# A Minibinder for a DUF721 Domain-Containing Protein

The target is a DUF721 domain-containing protein from Marinilabiliaceae: MERKDAQHIKSIIKEYLSQNRDLDHKMLENRVVRSWEKVIGKTVARATTNIYVYQGTLYLSINSSVMRNELLMLKDKIMQALNEEVGHQIVTAIVIR

The starting binder has 80 residues: MEAADAFGGFQIGNGRANRFEELIDAFLSELARSDADPDEREVRRIFARVVKRFGPTDPEFSREAREFYRSFAAEFRRYR

Folding the sequences together gives this model.
Amino acid sequence: MERKDAQHIKSIIKEYLSQNRDLDHKMLENRVVRSWEKVIGKTVARATTNIYVYQGTLYLSINSSVMRNELLMLKDKIMQALNEEVGHQIVTAIVIR
Amino acid sequence: MEAADAFGGFQIGNGRANRFEELIDAFLSELARSDADPDEREVRRIFARVVKRFGPTDPEFSREAREFYRSFAAEFRRYR
Repeated sequence: MERKDAQHIKSIIKEYLSQNRDLDHKMLENRVVRSWEKVIGKTVARATTNIYVYQGTLYLSINSSVMRNELLMLKDKIMQALNEEVGHQIVTAIVIR
Repeated sequence: MEAADAFGGFQIGNGRANRFEELIDAFLSELARSDADPDEREVRRIFARVVKRFGPTDPEFSREAREFYRSFAAEFRRYR
């Protein structure tokens, strides 16, 4: 009895998040940001001075014009890698400043 | 660009994640991996352990963490 009810911990989590969709969405956005270094590498992450997600768009501030130009050519691959890492289609555009 | 090999060995110091959402993600992920389907005492213990990893930061973070836990614990009790 107790174990069968407690075996639903994943279901309880899923139900909690379904009732708290704003938190669920913010958690996914946070995962995108936390995955940046893993996806792009330490060199680019160090040059990244600001990063956030707003309405599906990843905003990046890069303090190297050479790196900025390189990243512009890789936007689609970056989006694909971030979304694969998070497991959801969350990033739909990238803006590099 | 495959950056598996660190170019120049630079360190990240500027990635900003919201610490509260990171805490919640860490807690729920660890909870979901529990082998023995935890009771409420174990759920509380997991939360305390995860909060400790984030260290004491500021009163607002601590308050938000407690408010979240009370909300989740209430939902957990509904399902026992």

The site is mostly helical. It includes the target's nonpolar Ile9, Ile12, Ile13, Leu17, Leu23 and Met27, aromatic Tyr16, and polar or charged Glu15, Asn30, Arg31 and Arg34, beside a loop carrying Gln7 and His8. The binder meets it with helices 2 and 4 and a loop.

All structures and effects here come from a prediction model, and real binding may differ. Each mutant is compared with the template, the best design so far. Mutated residues belong to the binder, and the residues they contact belong to the target.

## A36P and E75H

Loop residue Ala36 only grazes Arg3. Glu75, in helix 4, packs against Tyr16 and hydrogen-bonds to Gln19, but lies near the like-charged Glu15. The mutant's predicted affinity increases, and it becomes the template.

In a shifted pose, Pro36 forms a backbone-to-backbone hydrogen bond with Ile9. His75 bonds to the backbone of Ile12 and Tyr16 and packs against Glu15 and Tyr16. A stiffer loop and relief of charge repulsion may both contribute.

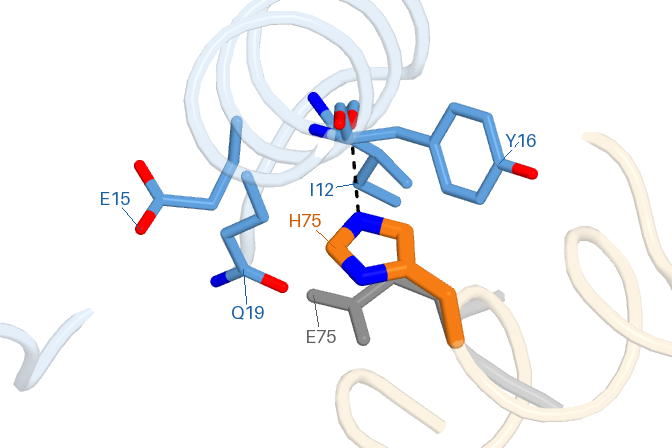
E75H near the target's Ile12, Glu15, Tyr16 and Gln19, with the old side chain gray, the new one orange and target residues blue. Only one of the repeated predictions is pictured each time, with dashes for its possible hydrogen bonds; some don't hold up in repeat predictions, and the text doesn't count them.

## E22T and D37Y

Glu22, in helix 2, rests against Arg34, while loop residue Asp37 has no steady partner in this template. The mutant looks like a better binder in the model, and both mutations are carried forward.

Thr22 stays against Arg34 and adds a hydrogen bond to Asn30. Tyr37 lies along Ala6, Gln7 and His8, where its broad ring plausibly covers more surface than aspartate can.

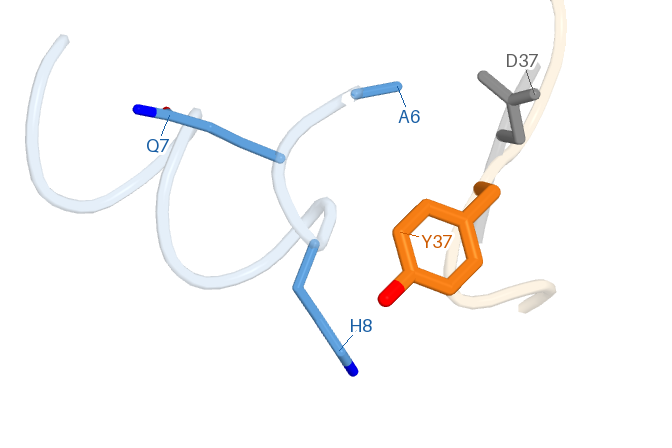
D37Y beside the target's Ala6, Gln7 and His8.

## D25L and A32L

In helix 2, Asp25 packs against Met27 and forms salt bridges with Arg31 and Arg34; Ala32 skims Ile9, Lys10 and Ile13. Against the template, predicted binding is far weaker.

The model cannot place this mutant reliably. Leucine at 25 cannot pair with arginine, and leucine at 32 may crowd the interface.

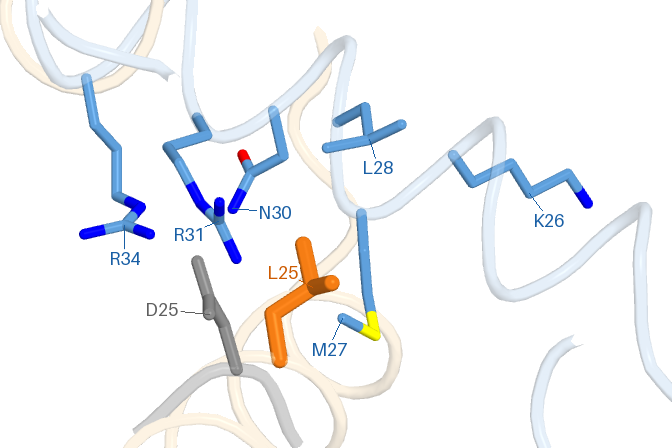
D25L overlaid on the template's pose, near the target's Met27, Asn30, Arg31 and Arg34.

## T22Q and P38Y

Thr22 hydrogen-bonds to Asn30 and touches Arg34, and loop residue Pro38 sits against Ile9. Following these mutations, the binder is expected to bind much less tightly.

The pose moves, both new residues make only glancing contact, and binder Asp25 loses its salt bridge with Arg31. The larger side chains may fit poorly where compact ones sit close.

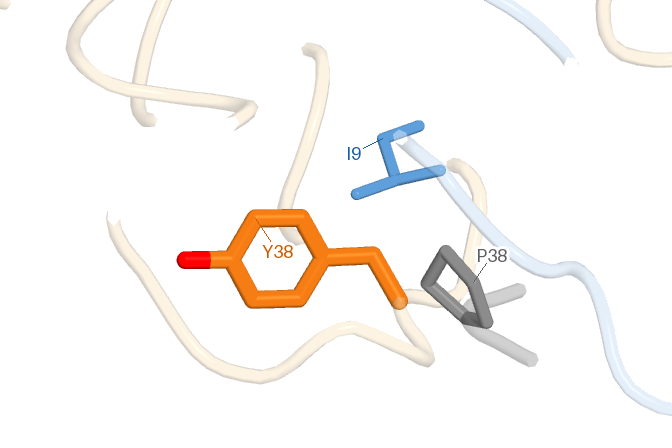
P38Y beside the target's Ile9.

## T22L and F72Y

Thr22 contacts Asn30 and Arg34, while Phe72, in helix 4, packs against Ile13 and Tyr16. With these mutations, the modelled binder holds the target far less firmly.

Leu22 cannot hydrogen-bond to Asn30, Tyr72 keeps only Tyr16, and binder Asp25 again parts from Arg31. Losing threonine's hydroxyl or adding one near nonpolar Ile13 could be responsible.

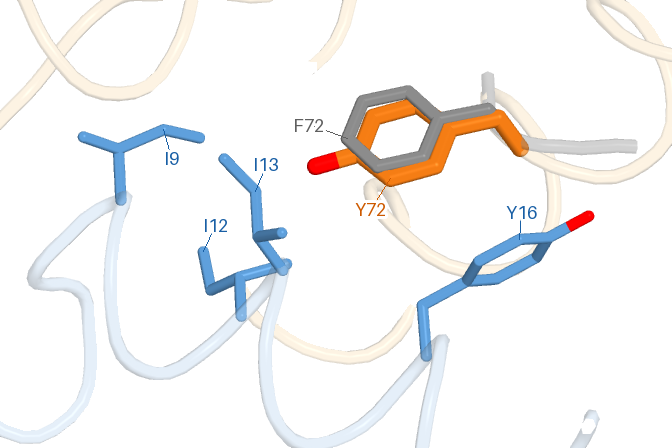
F72Y with the target's Ile9, Ile12, Ile13 and Tyr16.

## Q11Y and L28S

Gln11, in helix 1, brushes Asn50. Leu28, in helix 2, packs against Ile13, Leu17 and Met27. By prediction, the mutant should bind less avidly than the template.

The pose shifts, Tyr11 finds no lasting partner, and Ser28 scarcely reaches Ile13 and Met27. Small, polar serine probably leaves this hydrophobic patch underfilled.

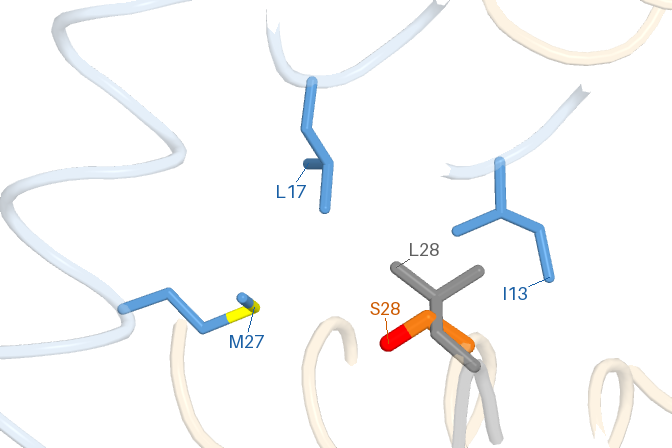
L28S facing the target's Ile13, Leu17 and Met27.

## P36K and H75R

Pro36 touches His8 and bonds to the Ile9 backbone; His75 bonds to the backbone of Ile12 and Tyr16. The mutant's computed affinity decreases.

Arg75 gains a salt bridge with Glu15 and a hydrogen bond to Gln19, but gives up the backbone bonds. Lys36 makes no steady contact, and binder Tyr37 leaves Ala6 and His8. The new charge pair apparently cannot offset these losses.

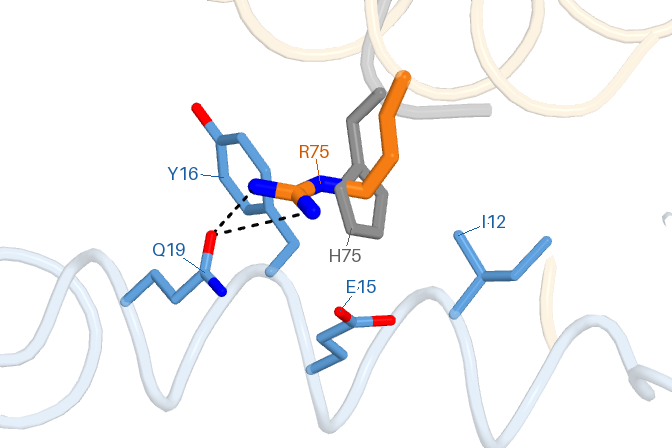
H75R with the target's Ile12, Glu15, Tyr16 and Gln19.

## F10Y and D25Y

Phe10, in helix 1, has no steady contact, whereas Asp25 pairs with Arg31 and Arg34. The mutant looks like a much worse binder in the model.

Tyr10 also stays free of the target. Tyr25 packs against Met27 and Arg34 without salt bridges, and binder Glu21 and Thr22 lose contact with Asn30. Both the lost charge and the added bulk are plausible causes.

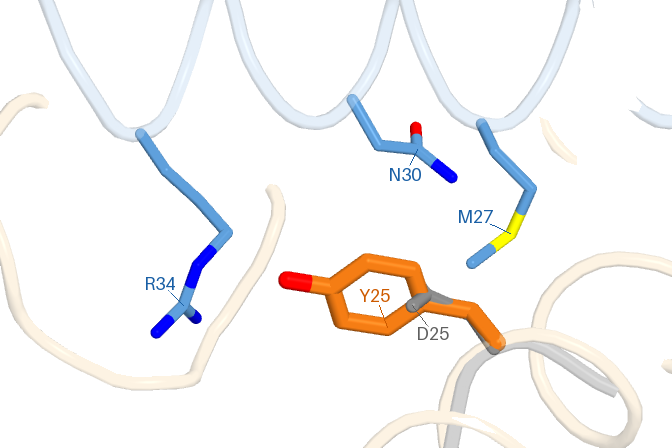
D25Y near the target's Met27, Asn30 and Arg34, with the template overlaid on the mutant's pose.

## A17G and L31H

In helix 2, Ala17 lightly touches Asn30, Val33 and Arg34, and Leu31 packs against Ile9 and Ile13. Relative to the template, predicted binding is far weaker.

No dependable pose emerges. Glycine may loosen the helix, and polar histidine probably suits the isoleucines poorly.

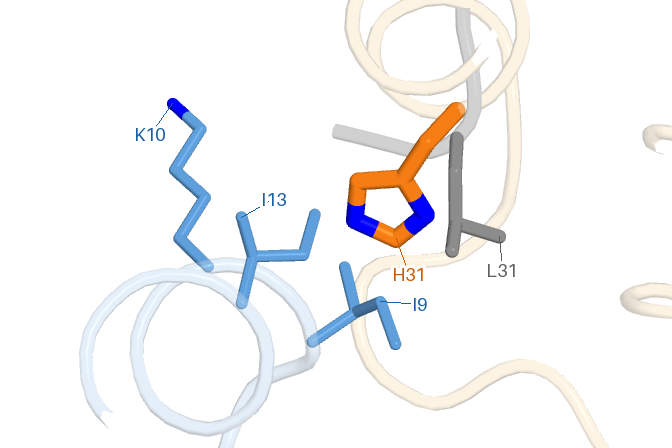
L31H overlaid on the template's pose, near the target's Ile9, Lys10 and Ile13.

## E21Y and L28F

In helix 2, Glu21 lies against Lys26, Met27 and Asn30, and Leu28 against Ile13, Leu17 and Met27. Following these mutations, the binder is predicted to bind more tightly, and it becomes the template.

In a shifted pose, both rings keep the old partners; Tyr21 adds Leu23, and Phe28 adds Tyr16. Broader hydrophobic packing seems to outweigh the loss of binder Asp25's salt bridge with Arg34, although neither mutation is tested alone.

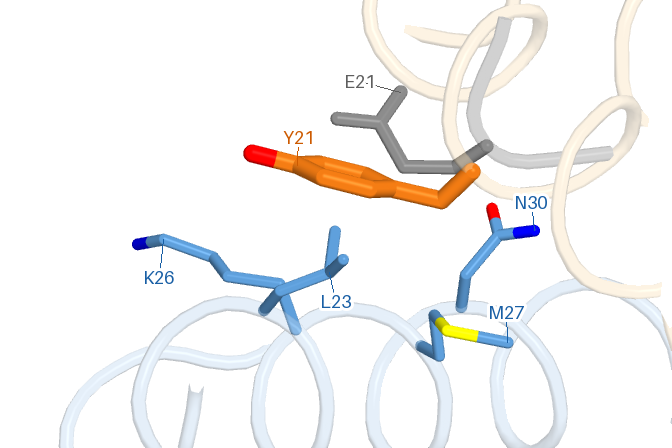
E21Y with the target's Leu23, Lys26, Met27 and Asn30.

## Q11G and Y37R

Gln11 now lacks a steady partner, and Tyr37 covers Ala6, Gln7 and His8. With these mutations, the modelled binder holds the target about as firmly, so the template stays.

The pose shifts, Gly11 makes no stable contact, and Arg37 keeps only Gln7. The tyrosine's wider coverage appears dispensable here.

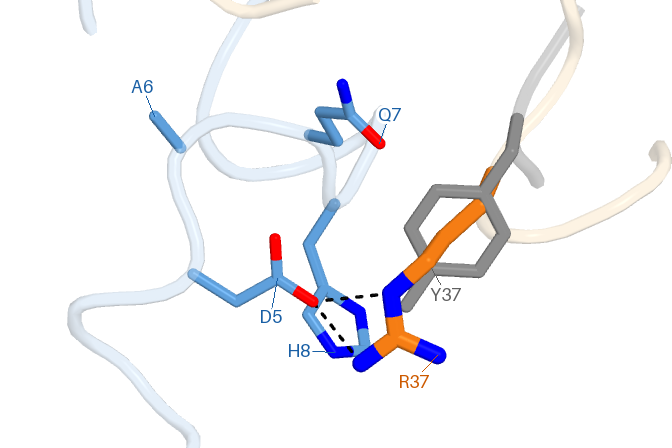
Y37R beside the target's Asp5, Ala6, Gln7 and His8.

## F7M and Y79R

Phe7, in helix 1, has no regular target contact. Tyr79, in helix 4, packs against Gln7 and Ile12. The mutant should, by prediction, bind much as the template does.

Met7 remains unengaged. Arg79 keeps Ile12, hydrogen-bonds to Gln7 and forms a salt bridge with Glu15, while binder Asp25 regains Arg34. These additions bring no clear benefit, perhaps because water competes for exposed polar groups.

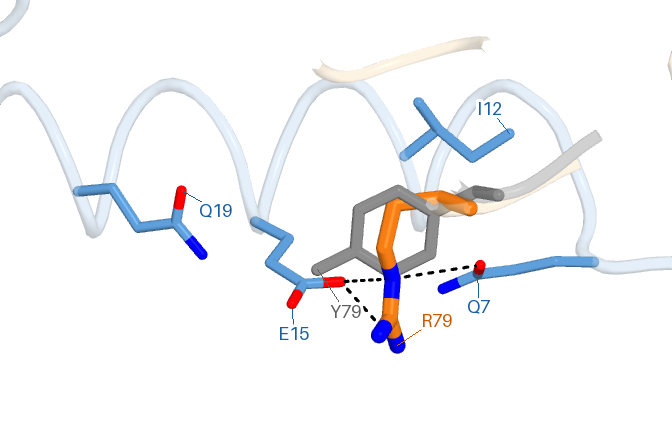
Y79R with the target's Gln7, Ile12, Glu15 and Gln19.

## F20Y and Y79H

Phe20, in helix 2, grazes Leu23, and Tyr79 rests on Gln7 and Ile12. Predicted affinity is roughly maintained.

Tyr20 has no steady partner and His79 touches the target only lightly, while binder Phe72 gains Ile12. Close packing at 79 seems unnecessary.

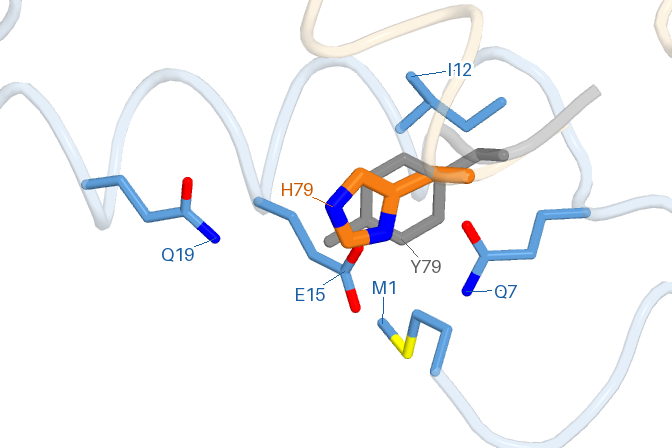
Y79H near the target's Gln7, Ile12, Glu15 and Gln19.

## Q11F and F20Y

Gln11 has no lasting contact, and Phe20 just reaches Leu23. In the model, the mutant looks neither better nor worse than the template.

Phe11 and Tyr20 engage the target no further, which suggests that both positions are peripheral.

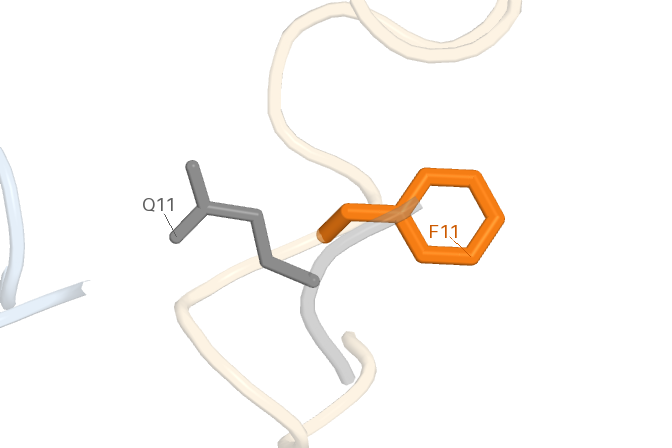
Q11F with the template overlaid on the mutant's pose and no target residue near enough to draw.

## F7K and F68M

Phe7 has no steady partner, while Phe68, in helix 4, packs against Tyr16 and Leu23. Against the template, computed binding is about equivalent.

Lys7 stays free, Met68 only brushes Tyr16, and binder Phe28 loses Met27. Contacts regained by binder Asp25 with Arg34 and Phe72 with Ile12 may compensate.

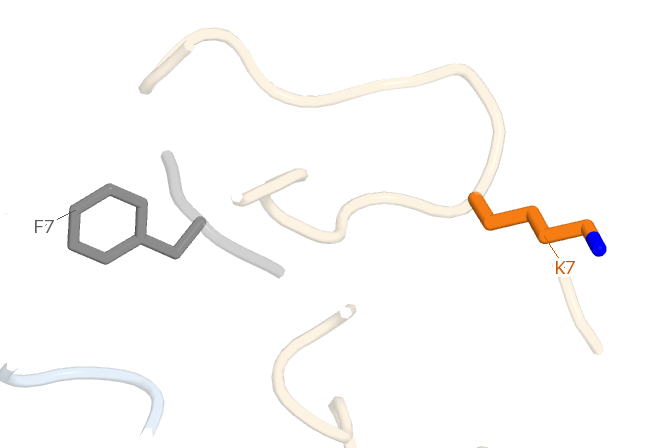
F7K with the template overlaid on the mutant's pose and no target residue within drawing range.

## F7V and Y79F

Phe7 makes no firm contact, and Tyr79 lies against Gln7 and Ile12. Following these mutations, the binder is expected to bind about as tightly as the template.

Val7 is unengaged and Phe79 keeps the same partners, so the tyrosine hydroxyl appears to add little.

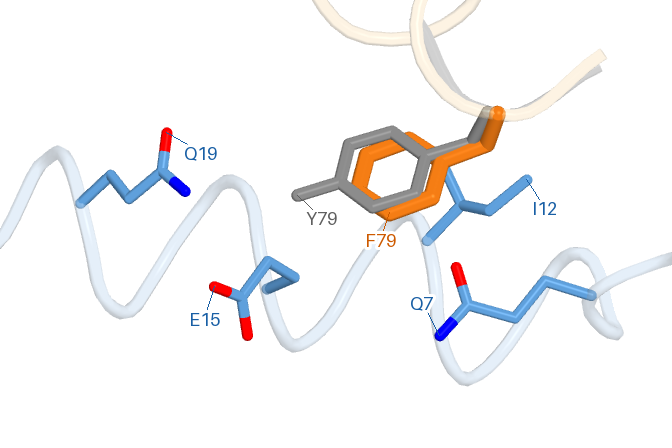
Y79F with the target's Gln7, Ile12, Glu15 and Gln19.

## A4W and D25N

Ala4, in helix 1, has no steady contact. Asp25 packs against Met27 and forms a salt bridge with Arg31. With these mutations, the modelled binder holds the target less firmly.

Trp4 finds no stable partner, and Asn25 keeps only Met27. Because asparagine is close to aspartate in size, the lost charge is the likeliest cause.

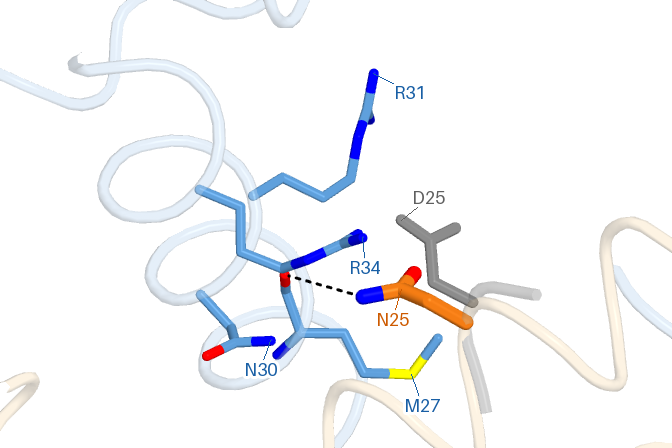
D25N with the target's Met27, Asn30, Arg31 and Arg34.

## The final design

The best design carries E21Y, E22T, L28F, A36P, D37Y and E75H. Its interface is modelled with confidence, and it is predicted to bind far better than the starting binder.

Its sequence is: MEAADAFGGFQIGNGRANRFYTLIDAFFSELARSDPYPDEREVRRIFARVVKRFGPTDPEFSREAREFYRSFAAHFRRYR

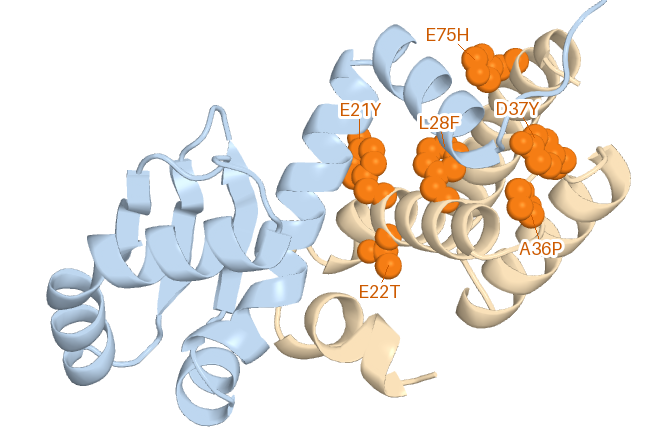
The whole final complex, with the target pale blue, the binder pale orange and side chains that differ from the start as orange spheres.

## What the target wants

The predictions favor a hydrophobic face on helix 2: binder Tyr21 over the target's Leu23 and Met27, Phe28 against Ile13, Tyr16 and Leu17, and Leu31 on Ile9 and Ile13. Beside it, they favor a negative charge at binder position 25 to meet target Arg31, and a compact hydrogen-bonding threonine at 22 for target Asn30.

Elsewhere, they favor binder Pro36 and Pro38 against the target's Ile9, His75 bonded to the target's backbone near Glu15, and Phe72 against Tyr16. Binder positions 7, 11, 20 and 79 appear tolerant, as do Arg37 and Met68 in the final template.

The predictions argue against neutral residues at 25, small or polar residues at 28 and 31, and glutamine or leucine at 22. Since every mutation is made in a pair, these individual preferences remain inferences.